# Reading a nanobody interface around an exposed isoleucine

Let me begin with an isoleucine. It sits in a loop on the surface of its protein, a greasy side chain out where water would normally be, with a glycine before it and a tyrosine after it. One step beyond the tyrosine comes an aspartate, so an oily patch and a negative charge lie almost side by side. Any binder that settles here has to deal with both.

The protein is a WGR domain-containing protein from an unclassified *Sphingopyxis*, and the chain shown may be only one domain of it. WGR domains take their name from a conserved tryptophan-glycine-arginine motif.

Target sequence: MGSIEKYLTSPNDQEQVVISKRDDATFTFQRRWRDGTGWGPLGPECGIYDSALTAETEAMQQVPWMAKLRQ

The binder was a nanobody, a single antibody domain that reaches its target mainly through three loops, CDR1, CDR2 and CDR3.

Starting nanobody: DVQLVESGGGLVQPGGSLRLSCAASGDTSNIFLRGWYRQAPGKQRELVATIFRSGDIYYADSVKGRFTISRDNAKNTVYLQMNSLRPEDTAVYYCNALVLLSPDDAIRYWGQGTLVTVSS

In silico complex, binder last:
């Protein structure tokens, strides 16, 4: 049983990154895209991390619209 | 491959203490985390504690304040200090290790388990 830690939505509201904690206390991120007015299915789990912060930091490096939001 | 050997289980009275050990051997350089699970009769295996390579630690709510995970990197050994033991802590305790092969691919290794019985 996993849990969602955080949702990060792109400025154009077309993509979302979801940060999740797994049942083994590791973390990951997944991407999903708009499907009409709702969200499509979650994409594959990306990475195995030791914290939600690490998962988000890695998403910021790999997901283009998140990389543009860093300063 | 990684081999894991637990030791330290036994019979203890309620309120007592035990220290479990898990020695790792083999290709230990890429171990991302070490941890302890337990399985009581008729129940599903549950995560007890995890220590990551980074030093970050997780405890299940049921053991917080009573159990302490620690490691000795020179001996490739992880410990679980169990204090204030209760009958509901009775279970077979398994150590495990997770080895990352890539950012998205991992192998999990398990020991054979050590029995802890908490009983009057």
């Amino acid at each position: 049983m996993g849990s969602i830690e955080k949702y990060l939505t792109s400025p154009n509201d077309q993509e979302q990154v979801v940060i999740s904690k797994r049942d083994d206390a590791t973390f990951t991120f997944q991407r999903r895209w708009r499907d009409g007015t709702g969200w499509g299915p979650l994409g594959p789990e990306c990475g195995i991390y030791d914290s939600a912060l690490t998962a988000e930091t890695e998403a910021m490096q790999q997901v283009p619209w998140m990389a543009k939001l860093r300063q | 491959d990684v081999q894991l050997v637990e030791s330290g289980g036994g019979l203890v009275q309620p309120g007592g203490s035990l220290r479990l050990s898990c020695a790792a051997s083999g290709d230990t350089s890429n171990i991302f985390l070490r941890g302890w699970y337990r399985q009581a009769p008729g129940k599903q295996r549950e995560l007890v504690a995890t220590i990551f390579r980074s030093g970050d630690i997780y405890y299940a709510d049921s053991v917080k304040g009573r159990f302490t995970i620690s490691r000795d990197n020179a001996k490739n050994t992880v410990y679980l200090q169990m204090n204030s033991l209760r009958p509901e802590d009775t279970a077979v305790y398994y150590c495990n290790a997770l080895v990352l092969l890539s950012p998205d691919d991992a192998i999990r290794y398990w020991g054979q388990g050590t029995l802890v019985t908490v009983s009057s």

Residues are numbered sequentially along each chain, not by an antibody scheme. Everything here was computed: the structures are models, and each outcome is a predicted shift in binding that nobody has measured.

## The starting interface

The isoleucine is I48 of the target, and the aspartate is D50. In the starting model, three parts of the nanobody met I48. F32 in CDR1 packed across I48, Y49 and D50. L100 in CDR3 packed on I48, and P103, also in CDR3, paired with it backbone to backbone through a hydrogen bond.

CDR2 covered D50 and the neighboring strands. F52 packed on T26 and D50, S54 hydrogen-bonded to D50, and Y58 lay against K21 and A25. D56 was the awkward one, a negative side chain close to the negative D50.

At the edges, D104 in CDR3 hydrogen-bonded to the backbone of the target's G47. R108 in CDR3 formed a salt bridge with the target's D24, and L47 from the nanobody framework packed on that same aspartate. This starting design was the first incumbent.

## The strand edge and the isoleucine loop

The first mutant carried the substitution Y58L in CDR2, which was predicted to be damaging. In the incumbent, Y58 packed on the target's K21 and A25. With leucine there, the model gave no placement firm enough to read contacts from. Leucine is greasy but has no aromatic ring, and that loss may be what hurt. The starting design stayed the incumbent.

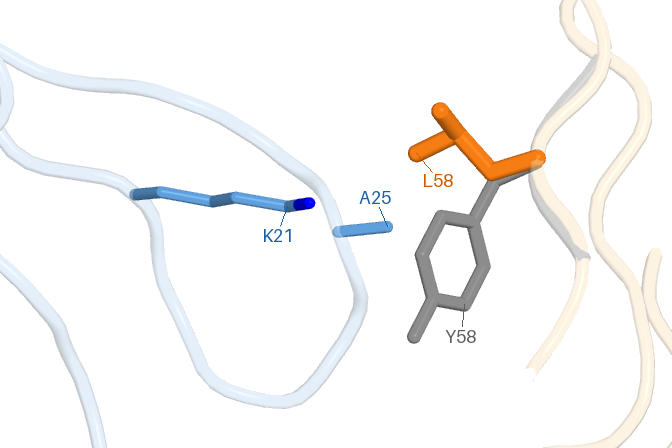
Close-up of Y58L laid onto the earlier design's pose, with the old side chain in gray, the new one in orange and target residues K21 and A25 in blue. These views use one predicted model apiece and draw its polar contacts as dashes; the text goes by what most predictions agree on, which may be fewer bonds.

The second mutant was L100R, in CDR3, and it was predicted to be beneficial. L100 had packed on I48, grease against grease. R100 instead made a hydrogen bond from its side chain to the backbone of I48. A plausible reading is that a long, polar, positively charged side chain could use the loop's backbone in a way leucine could not. L100R was carried forward, so the incumbent now had R100.

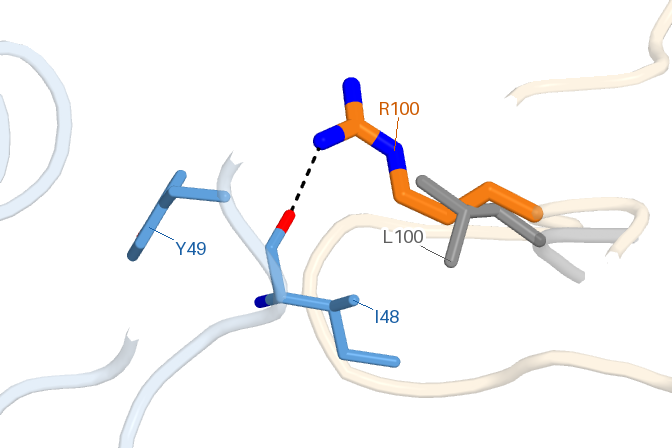
Close-up of L100R, with target residues I48 and Y49.

## Around the aspartate and the strands

Next came D56I, in CDR2, and predicted binding was much weaker. D56 was the residue whose negative charge sat close to D50, so removing it might have been expected to help. Yet the isoleucine mutant had no reliable pose, and the contacts therefore offer no explanation for the drop. D56 stayed in the incumbent.

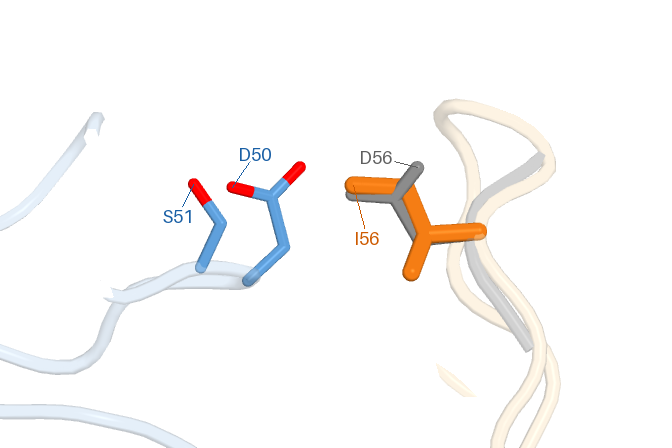
Close-up of D56I laid onto the earlier design's pose, with target residues D50 and S51.

Y58D returned to the position facing K21 and A25, and it was predicted to be strongly deleterious. On paper, an aspartate near the positive K21 has some appeal. But the tyrosine's packing on both residues was the contact at stake, and no trustworthy arrangement replaced it. The likely lesson is that opposite charge alone does not make up for a lost aromatic surface. Y58 was kept.

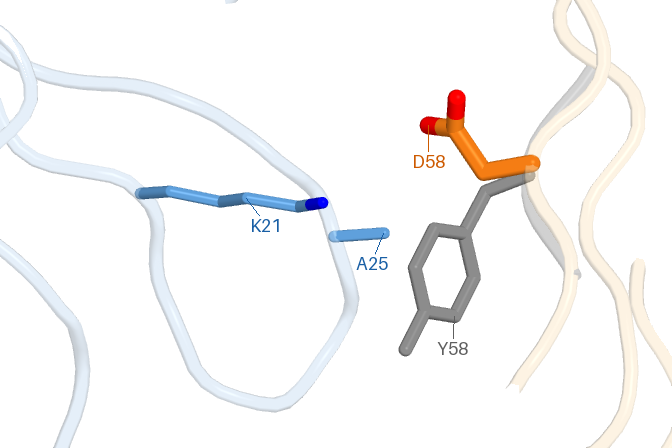
Close-up of Y58D laid onto the earlier design's pose, with target residues K21 and A25.

The mutant L98F changed a CDR3 residue at the margin of the interface, and it was predicted to be highly damaging. L98 had only grazed the target's T26 and I48. Phenylalanine is bulkier, and the extra size may not have been welcome there. That remains a guess, because the model did not settle on a pose that would show where the ring went. The incumbent was unchanged.

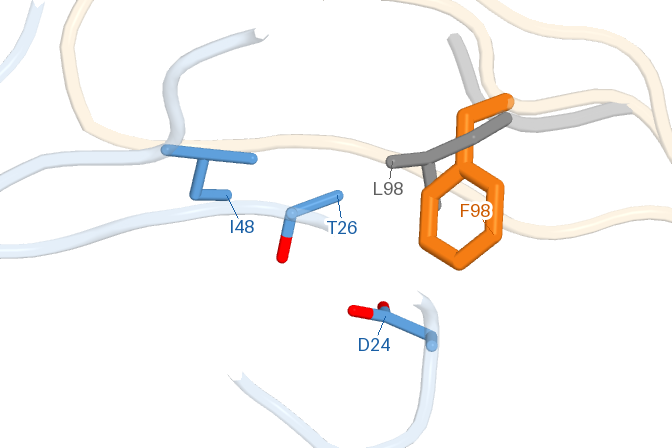
Close-up of L98F laid onto the earlier design's pose, with target residues D24, T26 and I48.

F52Y was a small substitution on paper, one added hydroxyl in CDR2, and its predicted effect was severely deleterious. F52 packed on T26 and D50 in the incumbent. Tyrosine keeps the ring but makes its end polar, which may suit this packed spot poorly. With no confident placement for the mutant, the contacts cannot confirm that. F52 stayed.

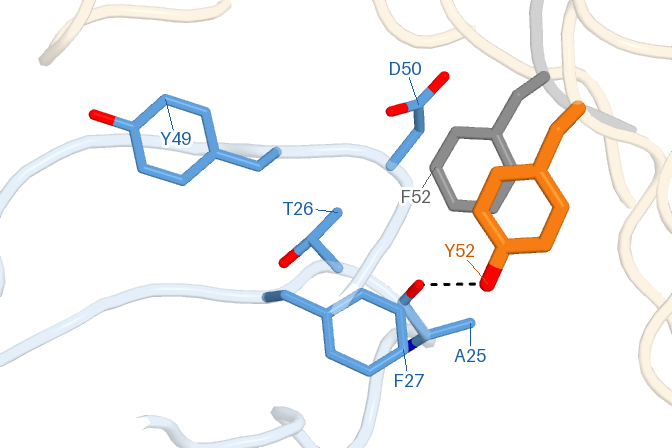
Close-up of F52Y, with target residues A25, T26, F27, Y49 and D50.

## From CDR1 to the cysteine-glycine turn

In CDR1, F32H was tried, and predicted binding fell a long way. F32 was the broad contact of the starting model, lying across I48, Y49 and D50. Histidine is also aromatic, but it is smaller and more polar, so it is probably a poorer partner for the greasy I48. Its own contacts could not be read with any confidence. The incumbent kept F32.

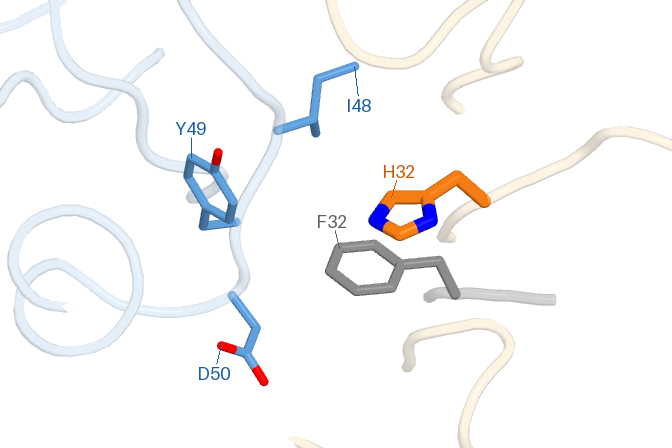
Close-up of F32H, with target residues I48, Y49 and D50.

Y58M put a flexible, greasy side chain at the strand edge, and it was predicted to be very damaging. The incumbent's tyrosine still packed on K21 and A25, while the methionine version gave no dependable pose. Methionine, like leucine and aspartate, lacks an aromatic ring, and that shared gap is the simplest inference. Y58 remained.

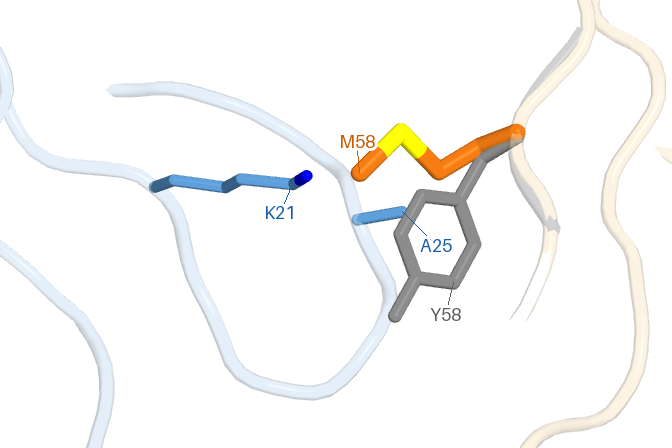
Close-up of Y58M laid onto the earlier design's pose, with target residues K21 and A25.

The next mutant, P103R, placed an arginine in CDR3, and it was predicted to be advantageous. P103 had offered one contact, the backbone-to-backbone hydrogen bond with I48. R103 kept that bond, and its side chain also packed on C46 and G47 and hydrogen-bonded to Q62, which lies on a helix of the target. The gain probably came from this longer, polar side chain reaching surface that proline left alone. P103R was carried forward, and the incumbent now held both R100 and R103.

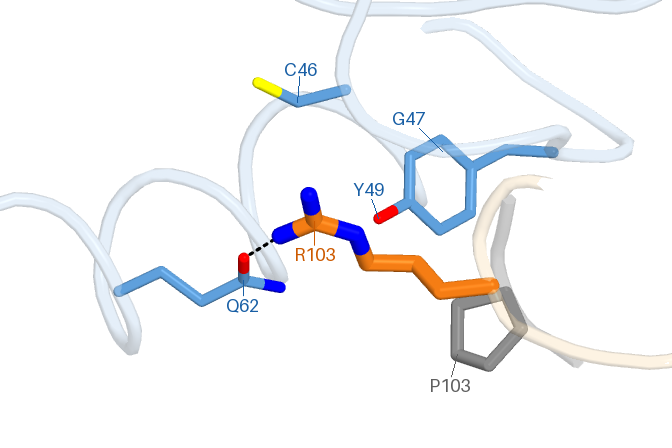
Close-up of P103R, with target residues C46, G47, Y49 and Q62.

## The threonine, the turn and the strand edge

L33N, in CDR1, was predicted to be neutral, with binding about level with the incumbent. L33 had brushed against T26 and little more, and N33 did the same. A side chain that touches so little probably has little to lose, even when a greasy group gives way to a polar one. With no gain to keep, L33 stayed.

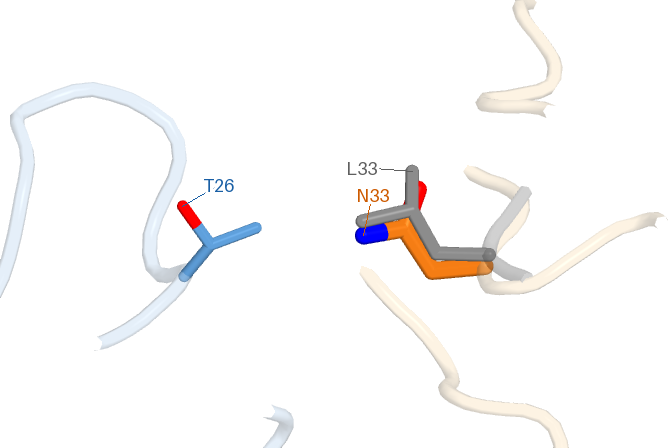
Close-up of L33N, with target residue T26.

D104Y, in CDR3, was predicted to be severely damaging, although its list of contacts looked healthy. D104 had hydrogen-bonded through its side chain to the backbone of G47. Y104 gave that up, packed on C46 and G47, and hydrogen-bonded to Q62. Meanwhile, the neighboring R103 lost its packing on C46. One reading is that the bulky tyrosine crowded onto surface R103 was already using, and so added less than it cost. D104 was retained.

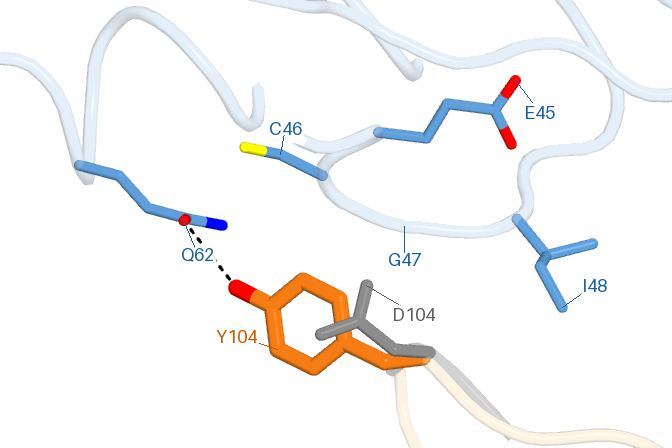
Close-up of D104Y, with target residues E45, C46, G47, I48 and Q62.

Y58M then came up a second time, now in an incumbent that carried R103, and predicted binding was again much weaker. The tyrosine's packing on K21 and A25 was once more the contact at risk, and once more the methionine mutant had no pose to rely on. The added arginine in CDR3 did not rescue it, which fits the idea that this edge needs its own aromatic contact. Y58 held its place.

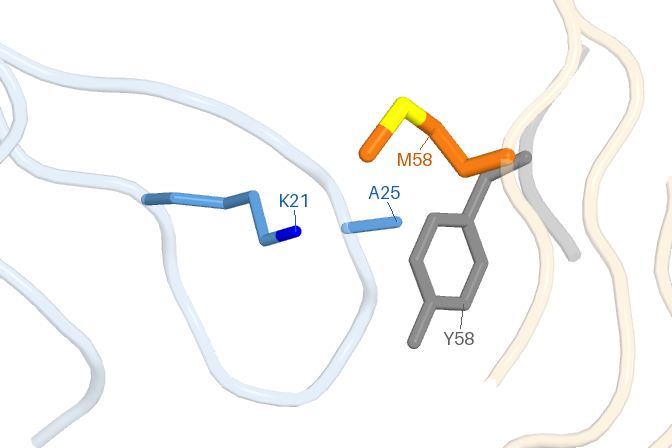
Close-up of Y58M, with target residues K21 and A25.

Y58P was predicted to be deleterious, though by less than the methionine. This time the new contact could be read: P58 packed on A25 but no longer on K21. Proline is small and has no aromatic ring, so it probably covers too little of this edge. The incumbent did not change.

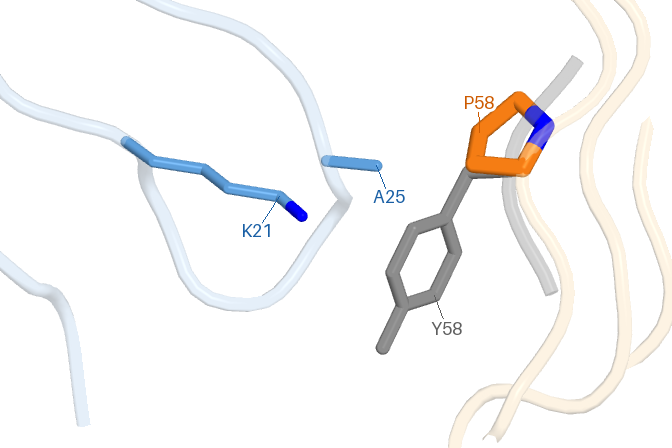
Close-up of Y58P, with target residues K21 and A25.

## The isoleucine and the aspartate, from three loops

F32M went back to CDR1, and it was predicted to be strongly damaging. Here the greasy character survived but the ring did not, the reverse of the histidine case. F32 had covered I48, Y49 and D50, and methionine had no well-defined placement to set against that. Taken together, the two mutants suggest a side chain that is both aromatic and nonpolar. F32 was kept.

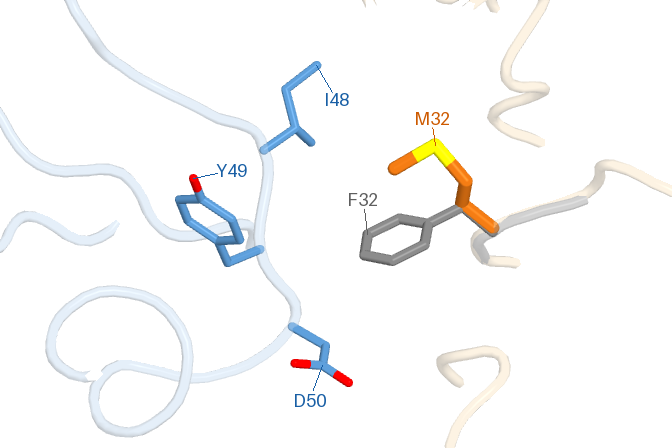
Close-up of F32M laid onto the earlier design's pose, with target residues I48, Y49 and D50.

S54H, in CDR2, was predicted to be greatly damaging, and it is a puzzle. S54 hydrogen-bonded to D50. H54 kept a hydrogen bond to D50, packed on it as well, and the awkward closeness between D56 and D50 disappeared. Those changes look favorable, so the listed contacts do not explain the result. Histidine's larger size may have carried a cost they do not show. S54 stayed in the incumbent.

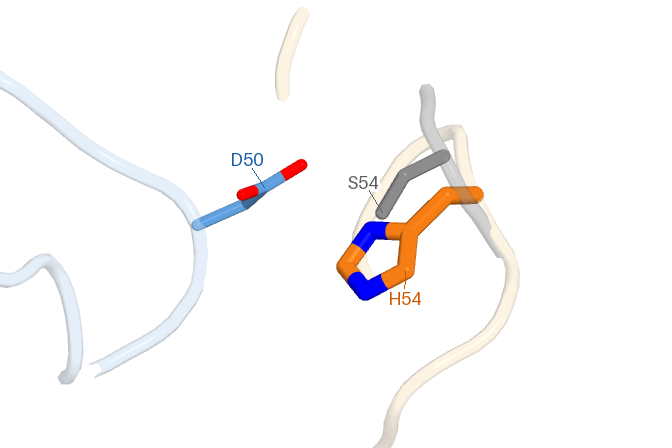
Close-up of S54H, with target residue D50.

With F52L, also in CDR2, predicted binding dropped sharply. F52 had packed on T26 and D50, and the leucine mutant gave no pose firm enough to compare. Leucine is nonpolar but not aromatic, so the missing ring is the natural suspect. The earlier tyrosine kept the ring and lost the purely nonpolar character, and it fared badly too. F52 remained.

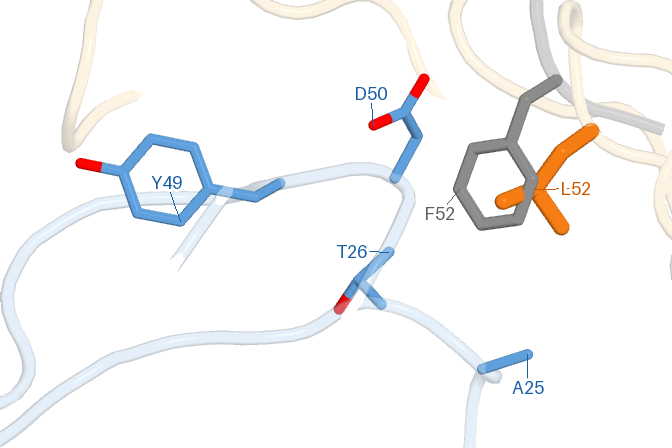
Close-up of F52L, with target residues A25, T26, Y49 and D50.

D56I was then tested in the incumbent that held both R100 and R103, and it was predicted to be beneficial. D56 had placed its negative charge close to D50. I56 packed on D50 instead, so the likely gain was relief from two like charges. The same substitution had done badly before R103 was present. That suggests its value depends on the surrounding design, though the contacts do not show how. D56I was carried forward, joining L100R + P103R.

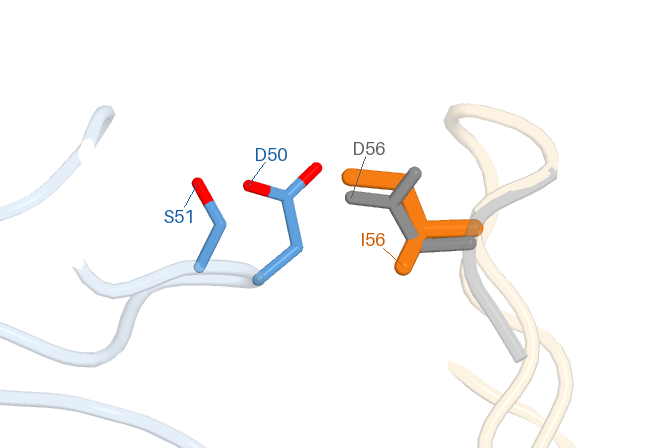
Close-up of D56I, with target residues D50 and S51.

R100L returned CDR3 position 100 to its original leucine, and it was predicted to be severely deleterious. By now R100 both packed on I48 and hydrogen-bonded to its backbone. L100 kept the packing and lost the hydrogen bond, and R103 also lost its packing on C46. The missing polar contact is the likeliest cause, in keeping with the earlier benefit of L100R. R100 stayed.

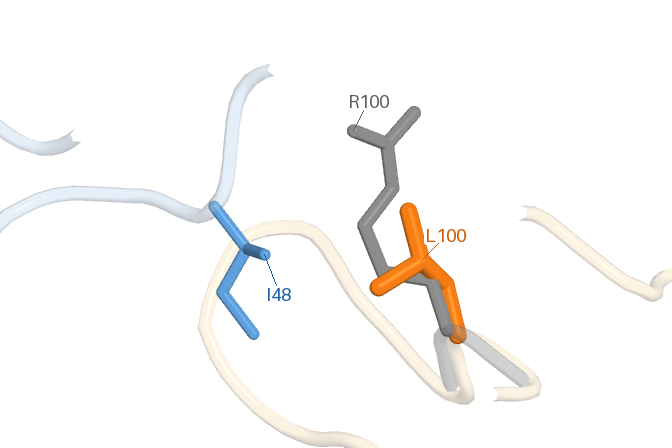
Close-up of R100L, with target residue I48.

That leaves the incumbent with D56I + L100R + P103R as the best design overall. Its predicted binding was far stronger than that of the starting nanobody, and the model of its interface was moderately confident.

Final nanobody: DVQLVESGGGLVQPGGSLRLSCAASGDTSNIFLRGWYRQAPGKQRELVATIFRSGIIYYADSVKGRFTISRDNAKNTVYLQMNSLRPEDTAVYYCNALVRLSRDDAIRYWGQGTLVTVSS

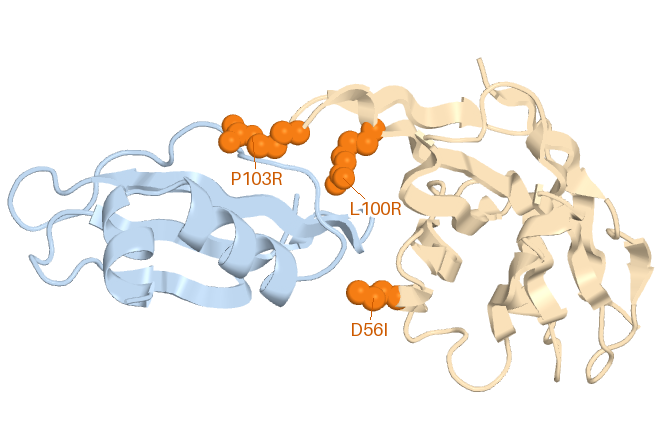
The whole final complex, with the target in pale blue, the binder in pale orange and the side chains that differ from the start shown as orange spheres.

## What this site wants from a binder

The predictions favored aromatic side chains at three places. At 32, facing I48, Y49 and D50, and at 52, facing T26 and D50, phenylalanine did better than either a more polar ring or a greasy chain without one. At 58, against K21 and A25, tyrosine did better than leucine, aspartate, methionine or proline. Other aromatics were not tried there.

In CDR3, they favored long, positively charged side chains that can also form hydrogen bonds. Arginine at 100 reached the backbone of I48, and swapping it with leucine mattered in both directions. Arginine at 103 reached C46, G47 and Q62, though only proline was compared with it. Beside them, aspartate at 104 was preferred to tyrosine, so a contact with the backbone of G47 seems worth protecting from bulk.

Near D50, the predictions favored small, hydrogen-bonding serine over histidine at 54. At 56 they favored a nonpolar isoleucine over a second negative charge, but only once both arginines were in place. At the margins, enlarging 98 was costly, while 33 hardly mattered. L47 and R108, which both met D24, were never varied, so their importance is still an open question.

The broad advice, then, is to keep flat aromatic cover over the loop and strands, send positive, polar reach into the turn beside I48, and avoid crowding it. It is also worth retesting a substitution when its surroundings change. All of this describes what the predictions favor, and whether any of these nanobodies truly binds remains unknown.